Interviewer: The target is UPF0434 protein sS8_1138, from Gammaproteobacteria: MDRKLLEILVCPICKGELLFRREQQELICKADRLAYPIRDDIPVMLENEARRISLEEYDALSVQG

The starting antibody Fv, numbered sequentially along each chain, is: VH: EVQLVQSGAEVKKPGSSVKVSCKASGGTDNNNLDSWVRQAPGQGLEWMGGIIPIIDTANYAQKFQGRVTITADESTSTAYMELSSLRSEDTAVYYCARLDVVIFDPTIWGQGTLVTVSS VL: NFMLTQPHSVSESPGKTVTISCTRSSGRLPGIGVYWYQQRPGSAPTTVIYRGDERPSGVPDRFSGSIDSSSNSASLTISGLKTEDEADYYCQSLEYKKLSLVFGGGTKLTVL

Backbone model:
């Protein structure tokens, strides 16, 4: 993922920062607890395509940064 | 609802330059790729290049490298395309088209600008 | 780089169904970045399909889009053809890493 492209990508719901998870191919909005998939190098920034993050996963993400 | 309004038709001499504007009315997001697409008489759609205004990053089709400059003014919600060293084969309708590169909403097209290059 | 190939022309009678193909020459065709445009003579293109298979508000439900990964192609299907559907149709794909657009050559639809 190009760093400049990552700088313009924000959560479409809250406009908050996104956490890039390279191994999972996801962009995570911690505030909304949504993980947006990256498919074929394209961020799919649609709420109905996002995976919901449990509170347990949310807490684990906060420890890792 | 967002609309794209382009500057008016132009008649140009070979060797000169033309600068076409494309103003967005209504809402804007940081997600926009403002593309320029031309169509010569009786021909298909040809991508020339595009810009993401928020990061001021432009990309150009190889055919137009060195002759086209695409810029944006985010304060006025206006994109510009300048084509230099005009030739008769540059006679075409020039469209701006706005893509959403985050949620991929429907493309918005400007009305087109006829540029005629003749002696 | 890749190309998108469409038939040059198609024709069919009113009330029938037509399918216009759009095949990518190399690499995977990403469905979410696939668009279809209708262009009537003298007019700007308008979007009839986005995200590969969705219709904008105001586009009749007789227009549908699909992606076939096995043939690496997109299709526009128009059922219940009307004379007003006579137009040129273009597929377009976004190459996201380059932020560039690739257009198909266009298909002239004639409704006889």
């Amino acid at each position: 993922m190009d760093r400049k492209l990552l700088e313009i990508l924000v959560c479409p719901i809250c406009k908050g920062e996104l956490l890039f998870r390279r191994e999972q191919q996801e962009l995570i909005c911690k505030a909304d607890r949504l993980a947006y998939p990256i498919r074929d190098d394209i961020p799919v920034m649609l709420e109905n395509e996002a995976r919901r993050i449990s509170l347990e996963e949310y807490d684990a993400l906060s420890v890792q940064g | 609802e967002v609309q794209l309004v382009q500057s008016g038709a132009e008649v140009k001499k070979p060797g000169s330059s033309v600068k076409v504007s494309c103003k967005a009315s209504g809402g804007t997001d940081n997600n926009n790729l403002d593309s320029w697409v031309r169509q010569a008489p009786g021909q298909g759609l040809e991508w020339m290049g595009g810009i993401i205004p928020i990061i001021d990053t432009a990309n150009y089709a190889q055919k137009f490298q060195g002759r086209v400059t695409i810029t944006a003014d985010e304060s006025t919600s206006t994109a510009y395309m300048e084509l230099s060293s005009l030739r008769s084969e540059d006679t075409a309708v020039y469209y701006c088209a706005r893509l959403d590169v985050v949620i991929f909403d429907p493309t918005i097209w400007g009305q087109g600008t006829l540029v005629t290059v003749s002696s | 780089n890749f190309m998108l190939t469409q038939p040059h022309s198609v024709s069919e009678s009113p009330g029938k169904t037509v399918t216009i193909s759009c095949t990518r020459s190399s690499g995977r065709l990403p469905g979410i970045g696939v668009y279809w445009y209708q262009q009537r003579p003298g007019s700007a293109p308008t979007t009839v399909i986005y995200r590969g298979d969705e219709r904008p508000s105001g586009v009749p439900d007789r227009f549908s889009g699909s992606i076939d990964s096995s043939s690496n192609s997109a299709s526009l299907t128009i059922s219940g053809l009307k004379t007003e559907d006579e137009a040129d149709y273009y597929c377009q794909s976004l190459e996201y890493k380059k932020l560039s657009l690739v257009f198909g050559g266009g298909t002239k639809l004639t409704v006889l």

Designer: Every structure and binding outcome here is computed rather than measured.

Interviewer: Light-chain Lys97 forms a salt bridge with target Asp41. What does K97N do to the interaction?

Designer: Nothing notable is predicted, so the starting design stays as the reference, our best so far. Asparagine hydrogen-bonds to Asp41, which may offset the lost charge pairing.

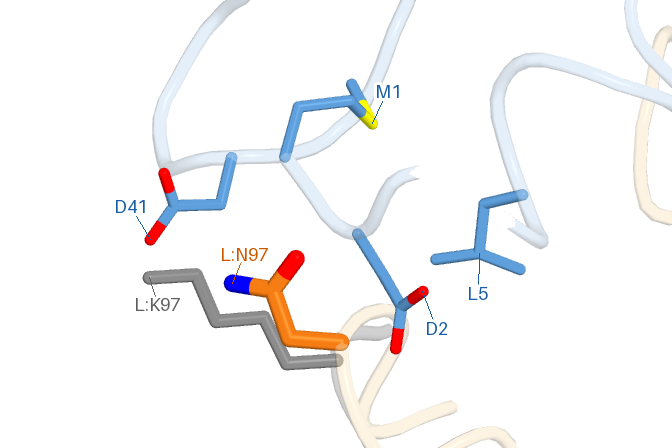
Light-chain K97N near target Met1, Asp2, Leu5 and Asp41, with the old side chain gray, the new one orange and target residues blue. In every panel, a dashed line is a polar contact in that particular model; the text follows the consensus of the predictions, so the two can differ.

Interviewer: Light-chain Leu99 rests against target Leu5. Does L99I leave binding unchanged?

Designer: Yes, essentially unchanged in the model, and the reference stands. Isoleucine also meets Leu5, so the two similar hydrophobic side chains seem interchangeable here.

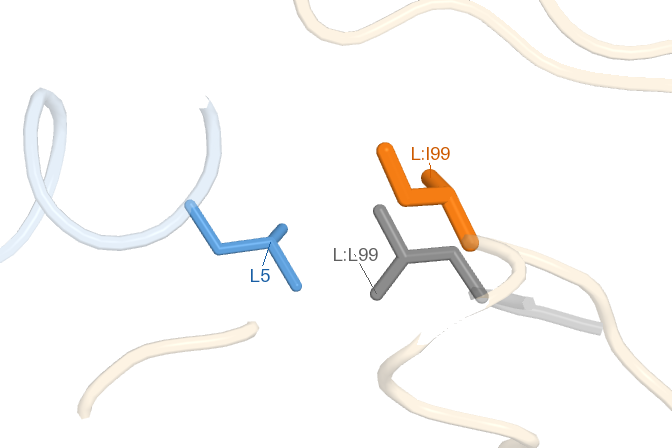
Light-chain L99I beside target Leu5.

Interviewer: Heavy-chain Ile103 touches target Pro12, Met45 and Leu46, while light-chain Gly31 has no steady contact. Suppose I103L and G31R were introduced together. What would happen?

Designer: Binding is expected to improve, and this mutant becomes the reference. Leucine keeps Pro12 and Met45, and arginine forms a salt bridge with target Glu49, despite the like charge of target Arg39 nearby. That bridge may help, but neither swap is tested alone.

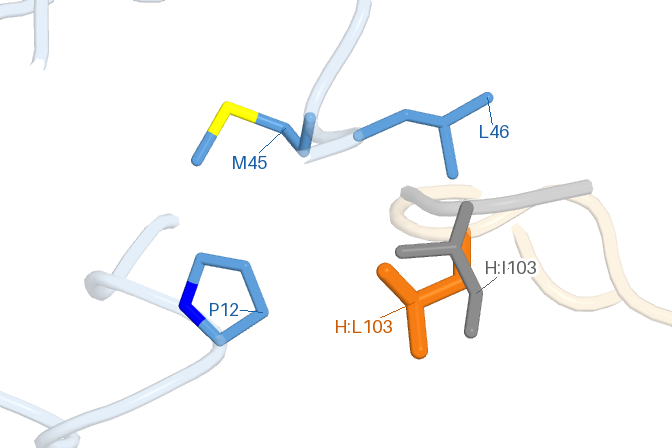
Heavy-chain I103L with target Pro12, Met45 and Leu46.

Interviewer: Light-chain Tyr96 lies against target Leu5, Ile42 and Pro43. What does Y96F do?

Designer: The predicted interaction holds, and the reference keeps tyrosine. Phenylalanine touches the same residues, suggesting that the ring matters more than its hydroxyl.

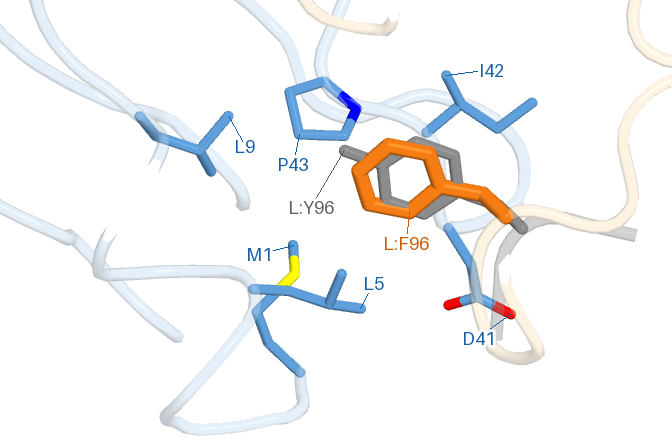
Light-chain Y96F among target residues including Leu5, Ile42 and Pro43.

Interviewer: Heavy-chain Asn31, in CDR-H1, only grazes target Ile8. Does N31R leave binding unchanged?

Designer: No, predicted binding goes up, and the swap joins the reference. Arginine lies against Ile8 and hydrogen-bonds to its backbone. Its length probably lets it engage a helix that asparagine hardly reaches.

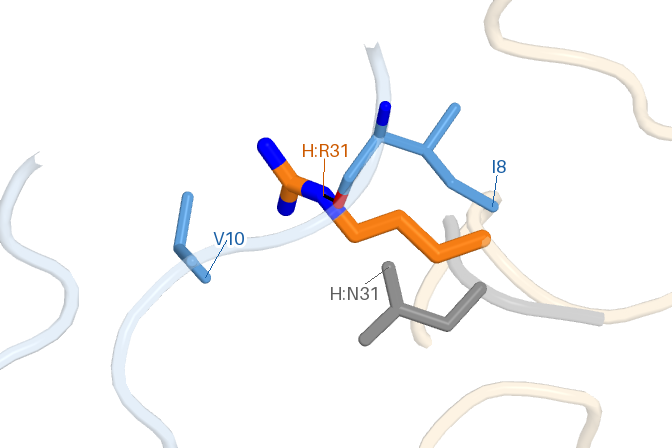
Heavy-chain N31R near target Ile8 and Val10.

Interviewer: Light-chain Val34 has no stable target contact, and light-chain Lys97 still pairs with target Asp41. What if V34S and K97N were combined?

Designer: Little change is expected, and neither is kept. Serine makes no steady contact either, and asparagine only brushes target Met1, Asp2, Leu5 and Asp41. The salt bridge again looks dispensable.

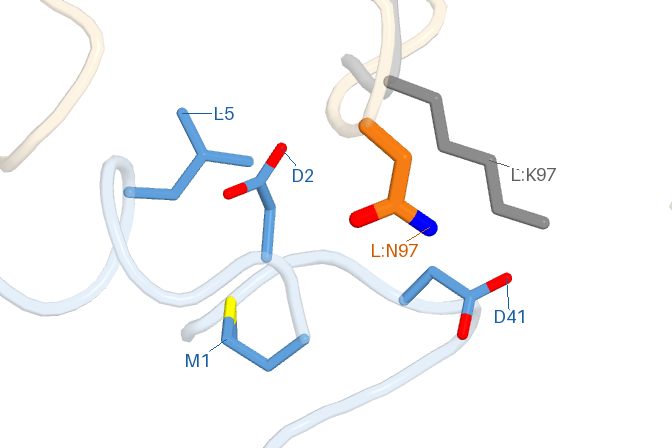
Light-chain K97N with target Met1, Asp2, Leu5 and Asp41.

Interviewer: Heavy-chain Phe104, in CDR-H3, sits against target Ile42. What does F104L do to the interaction?

Designer: It tightens the modelled interaction, giving a new reference. Leucine hardly reaches Ile42. Elsewhere, heavy-chain Arg31 gains contact with target Val10, and heavy-chain Leu103 loses target Met45. These contacts don't readily explain the gain.

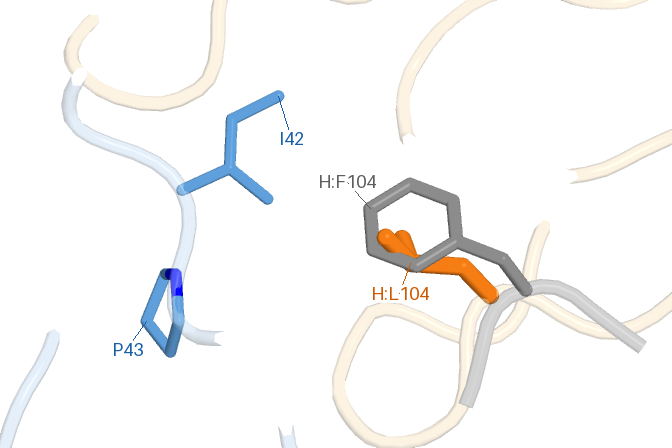
Heavy-chain F104L beside target Ile42 and Pro43.

Interviewer: Heavy-chain Leu103 touches target Pro12, while light-chain Pro30 and Arg51 touch target Ile42 and Leu46, respectively. Do L103Y, P30K and R51M together leave binding unchanged?

Designer: No, predicted binding falls sharply, so the reference stays. The mutant cannot be placed reliably on the target, leaving no contacts to interpret. A lysine beside hydrophobic Ile42 could be costly, but any of the swaps might be responsible.

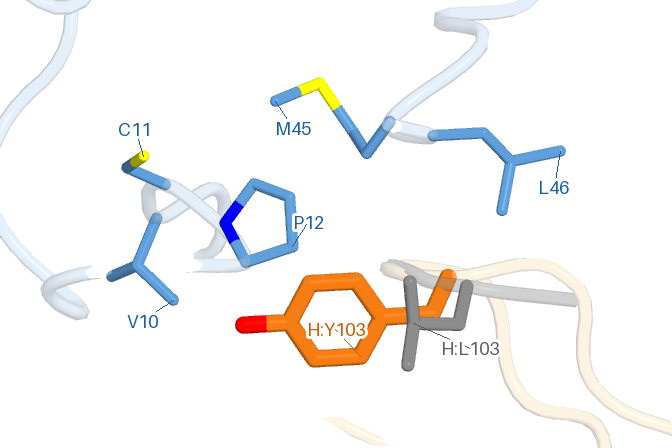
Heavy-chain L103Y with target residues including Pro12, Met45 and Leu46.

Interviewer: Suppose light-chain K97N alone replaced the lysine bridging to target Asp41 in this reference. What would happen?

Designer: The prediction shows little change, so lysine remains. Asparagine only skims target Leu5 and Asp41. Perhaps the bridge earns little more than it costs to pull its charges from water.

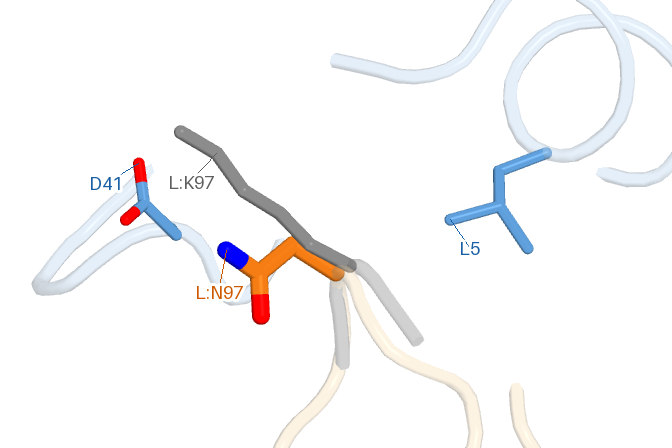
Light-chain K97N near target Leu5 and Asp41.

Interviewer: Light-chain Gly33 grazes target Ile42, light-chain Lys97 pairs with target Asp41, and light-chain Leu99 meets target Leu5. What do G33L, K97N and L99M do together?

Designer: They tighten the predicted interaction, and all enter the reference. Leucine settles against Ile42, and methionine keeps Leu5. Asparagine now contacts target Met1 and Asp2 and hydrogen-bonds to the backbones of Asp2 and Asp41. Better hydrophobic cover and those backbone bonds could both contribute, though this mutant cannot separate them.

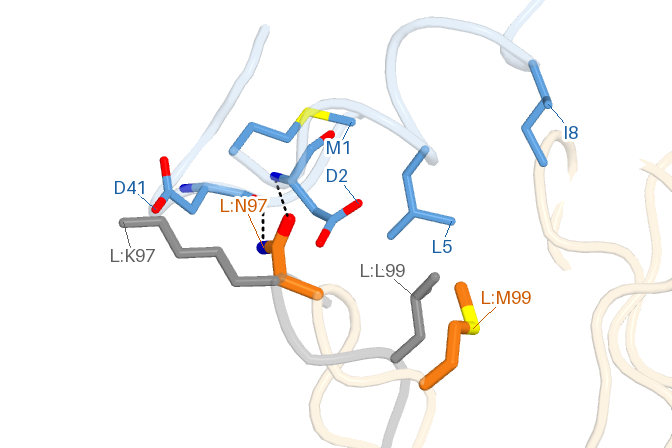
Light-chain K97N and L99M with target Met1, Asp2, Leu5, Ile8 and Asp41.

Interviewer: Heavy-chain Leu103 rests on target Pro12. Does L103W leave binding unchanged?

Designer: Yes, computed binding is about the same, and leucine stays. Tryptophan touches target Val10, Cys11, Pro12 and Lys15 and hydrogen-bonds to the Val10 backbone. However, heavy-chain Val102 loses target Met45 and light-chain Tyr96 loses target Ile42, so gains and losses may cancel.

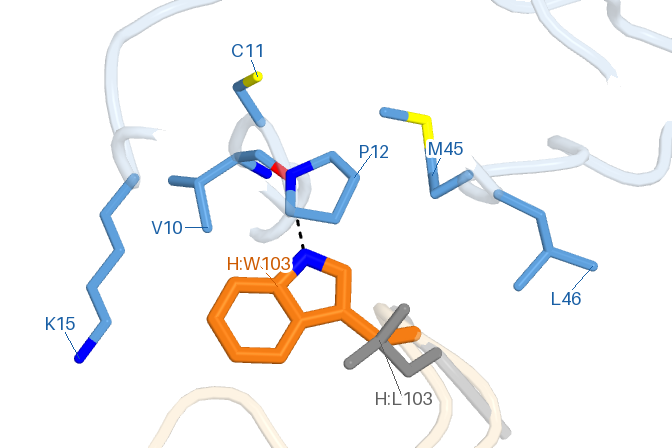
Heavy-chain L103W with target residues including Val10, Cys11, Pro12 and Lys15.

Interviewer: Light-chain Met99 lies against target Leu5. Suppose M99Y were introduced. What would happen?

Designer: Binding is expected to weaken, so methionine stays. Tyrosine keeps Leu5 and hydrogen-bonds to target Asp2, but light-chain Asn97 loses target Met1. The bulky ring may disturb its neighbors in CDR-L3.

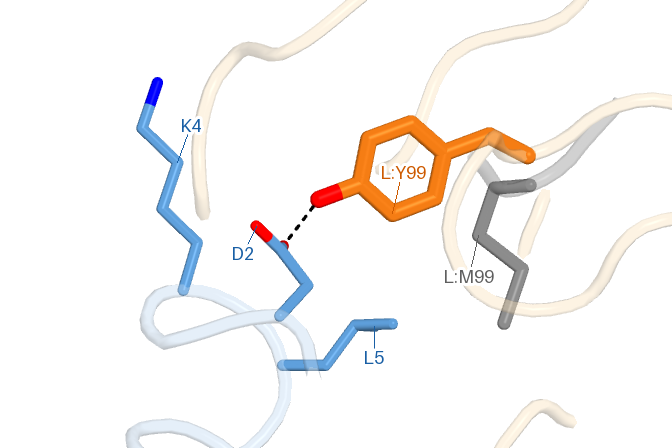
Light-chain M99Y near target Asp2, Lys4 and Leu5.

Interviewer: Light-chain Asn97 touches target Met1 and Asp2 and bonds to the target backbone at Asp2 and Asp41. What does the reversal, N97K, do?

Designer: It loosens the modelled interaction, and the reference keeps asparagine. Lysine regains the Asp41 salt bridge but gives up the backbone bonds. Asparagine therefore appears to help once its surroundings allow those bonds, which would explain its earlier neutrality.

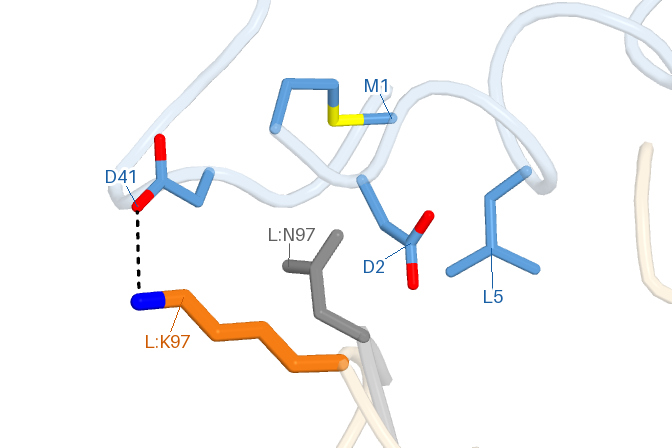
Light-chain N97K with target Met1, Asp2, Leu5 and Asp41.

Interviewer: Light-chain Arg51 and Met99 contact target Leu46 and Leu5, respectively. Do R51S and M99D leave binding unchanged?

Designer: No, predicted binding drops steeply, and both are discarded. No trustworthy bound arrangement emerges. Serine may be too short to reach Leu46, and aspartate would put a charge against hydrophobic Leu5, but their separate effects are unknown.

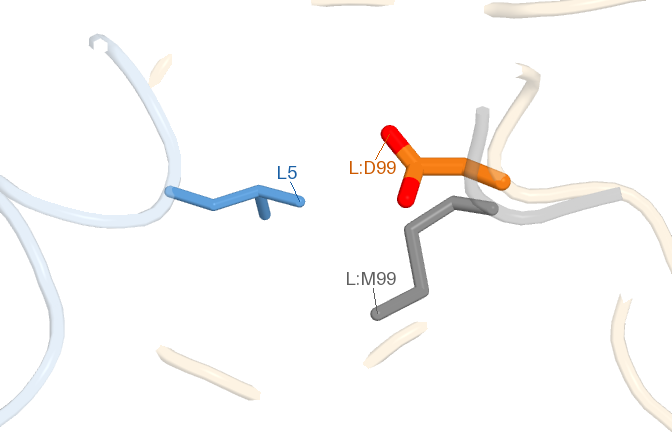
Light-chain M99D beside target Leu5, with the mutant laid onto the reference's pose.

Interviewer: Heavy-chain Arg31 bonds to target Ile8's backbone and touches target Val10, while heavy-chain Val102 and Leu103 meet target Met45 and Pro12, respectively. What if R31F, V102Y and L103F came together?

Designer: Binding is expected to weaken greatly, so the reference stands. Heavy-chain Phe31 touches Ile8 and Val10 without the hydrogen bond. Heavy-chain Tyr102 meets target Leu9 and Met45 and bonds to the Val10 backbone, while heavy-chain Phe103 finds no steady partner. Light-chain Tyr96 and Asn97 lose contacts too, so the added rings may collectively shift the fit.

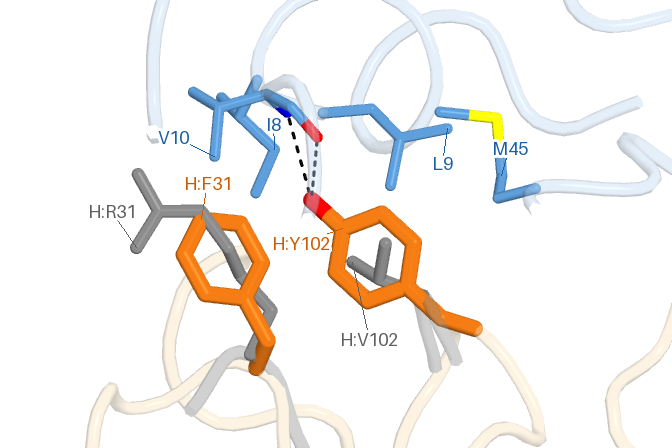
Heavy-chain V102Y and R31F with target Ile8, Leu9, Val10 and Met45.

Interviewer: Which design comes out best overall?

Designer: The current reference, predicted to bind far better than the start. It carries heavy-chain N31R, I103L and F104L with light-chain G31R, G33L, K97N and L99M: VH: EVQLVQSGAEVKKPGSSVKVSCKASGGTDNRNLDSWVRQAPGQGLEWMGGIIPIIDTANYAQKFQGRVTITADESTSTAYMELSSLRSEDTAVYYCARLDVVLLDPTIWGQGTLVTVSS VL: NFMLTQPHSVSESPGKTVTISCTRSSGRLPRILVYWYQQRPGSAPTTVIYRGDERPSGVPDRFSGSIDSSSNSASLTISGLKTEDEADYYCQSLEYNKMSLVFGGGTKLTVL

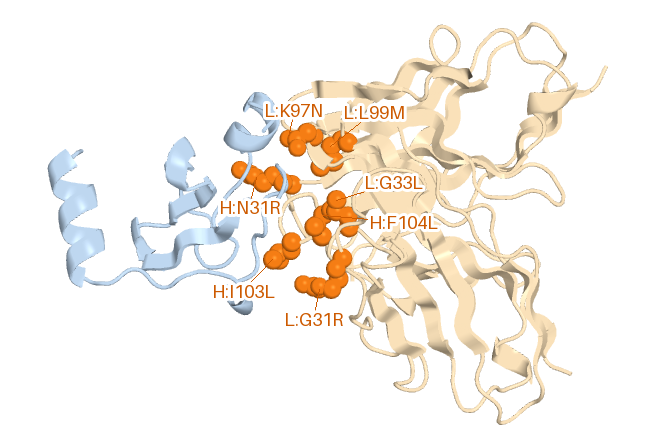
The whole final complex, with the target pale blue, the binder pale orange and side chains that differ from the start as orange spheres.

Interviewer: What does this target want from a binder?

Designer: The predictions favor hydrophobic cover supported by well-placed polar bonds. Light-chain Pro30, Ile32 and Leu33 cover the target loop at Ile42 and Val44, and light-chain Arg51 meets target Leu46. Target Leu5 suits an aromatic ring at light-chain 96 and a nonaromatic hydrophobic residue at light-chain 99. Heavy-chain Val102 and Leu103 cover target Met45 and Pro12, and leucine is preferred over phenylalanine at heavy-chain 104.

Among polar residues, the best supported are heavy-chain Arg31 and light-chain Asn97, where they can bond to the target backbone. Light-chain Arg28 and Arg31 pair with target Asp40 and Glu49, though their individual value is untested.

The predictions disfavor tyrosine at light-chain 99 and, in the final setting, lysine at light-chain 97. More tentatively, since those swaps come in groups, they argue against new charges beside target Leu5 or Ile42 and against adding several heavy-chain rings at once. Extra contacts alone need not improve predicted binding, especially when they displace existing ones.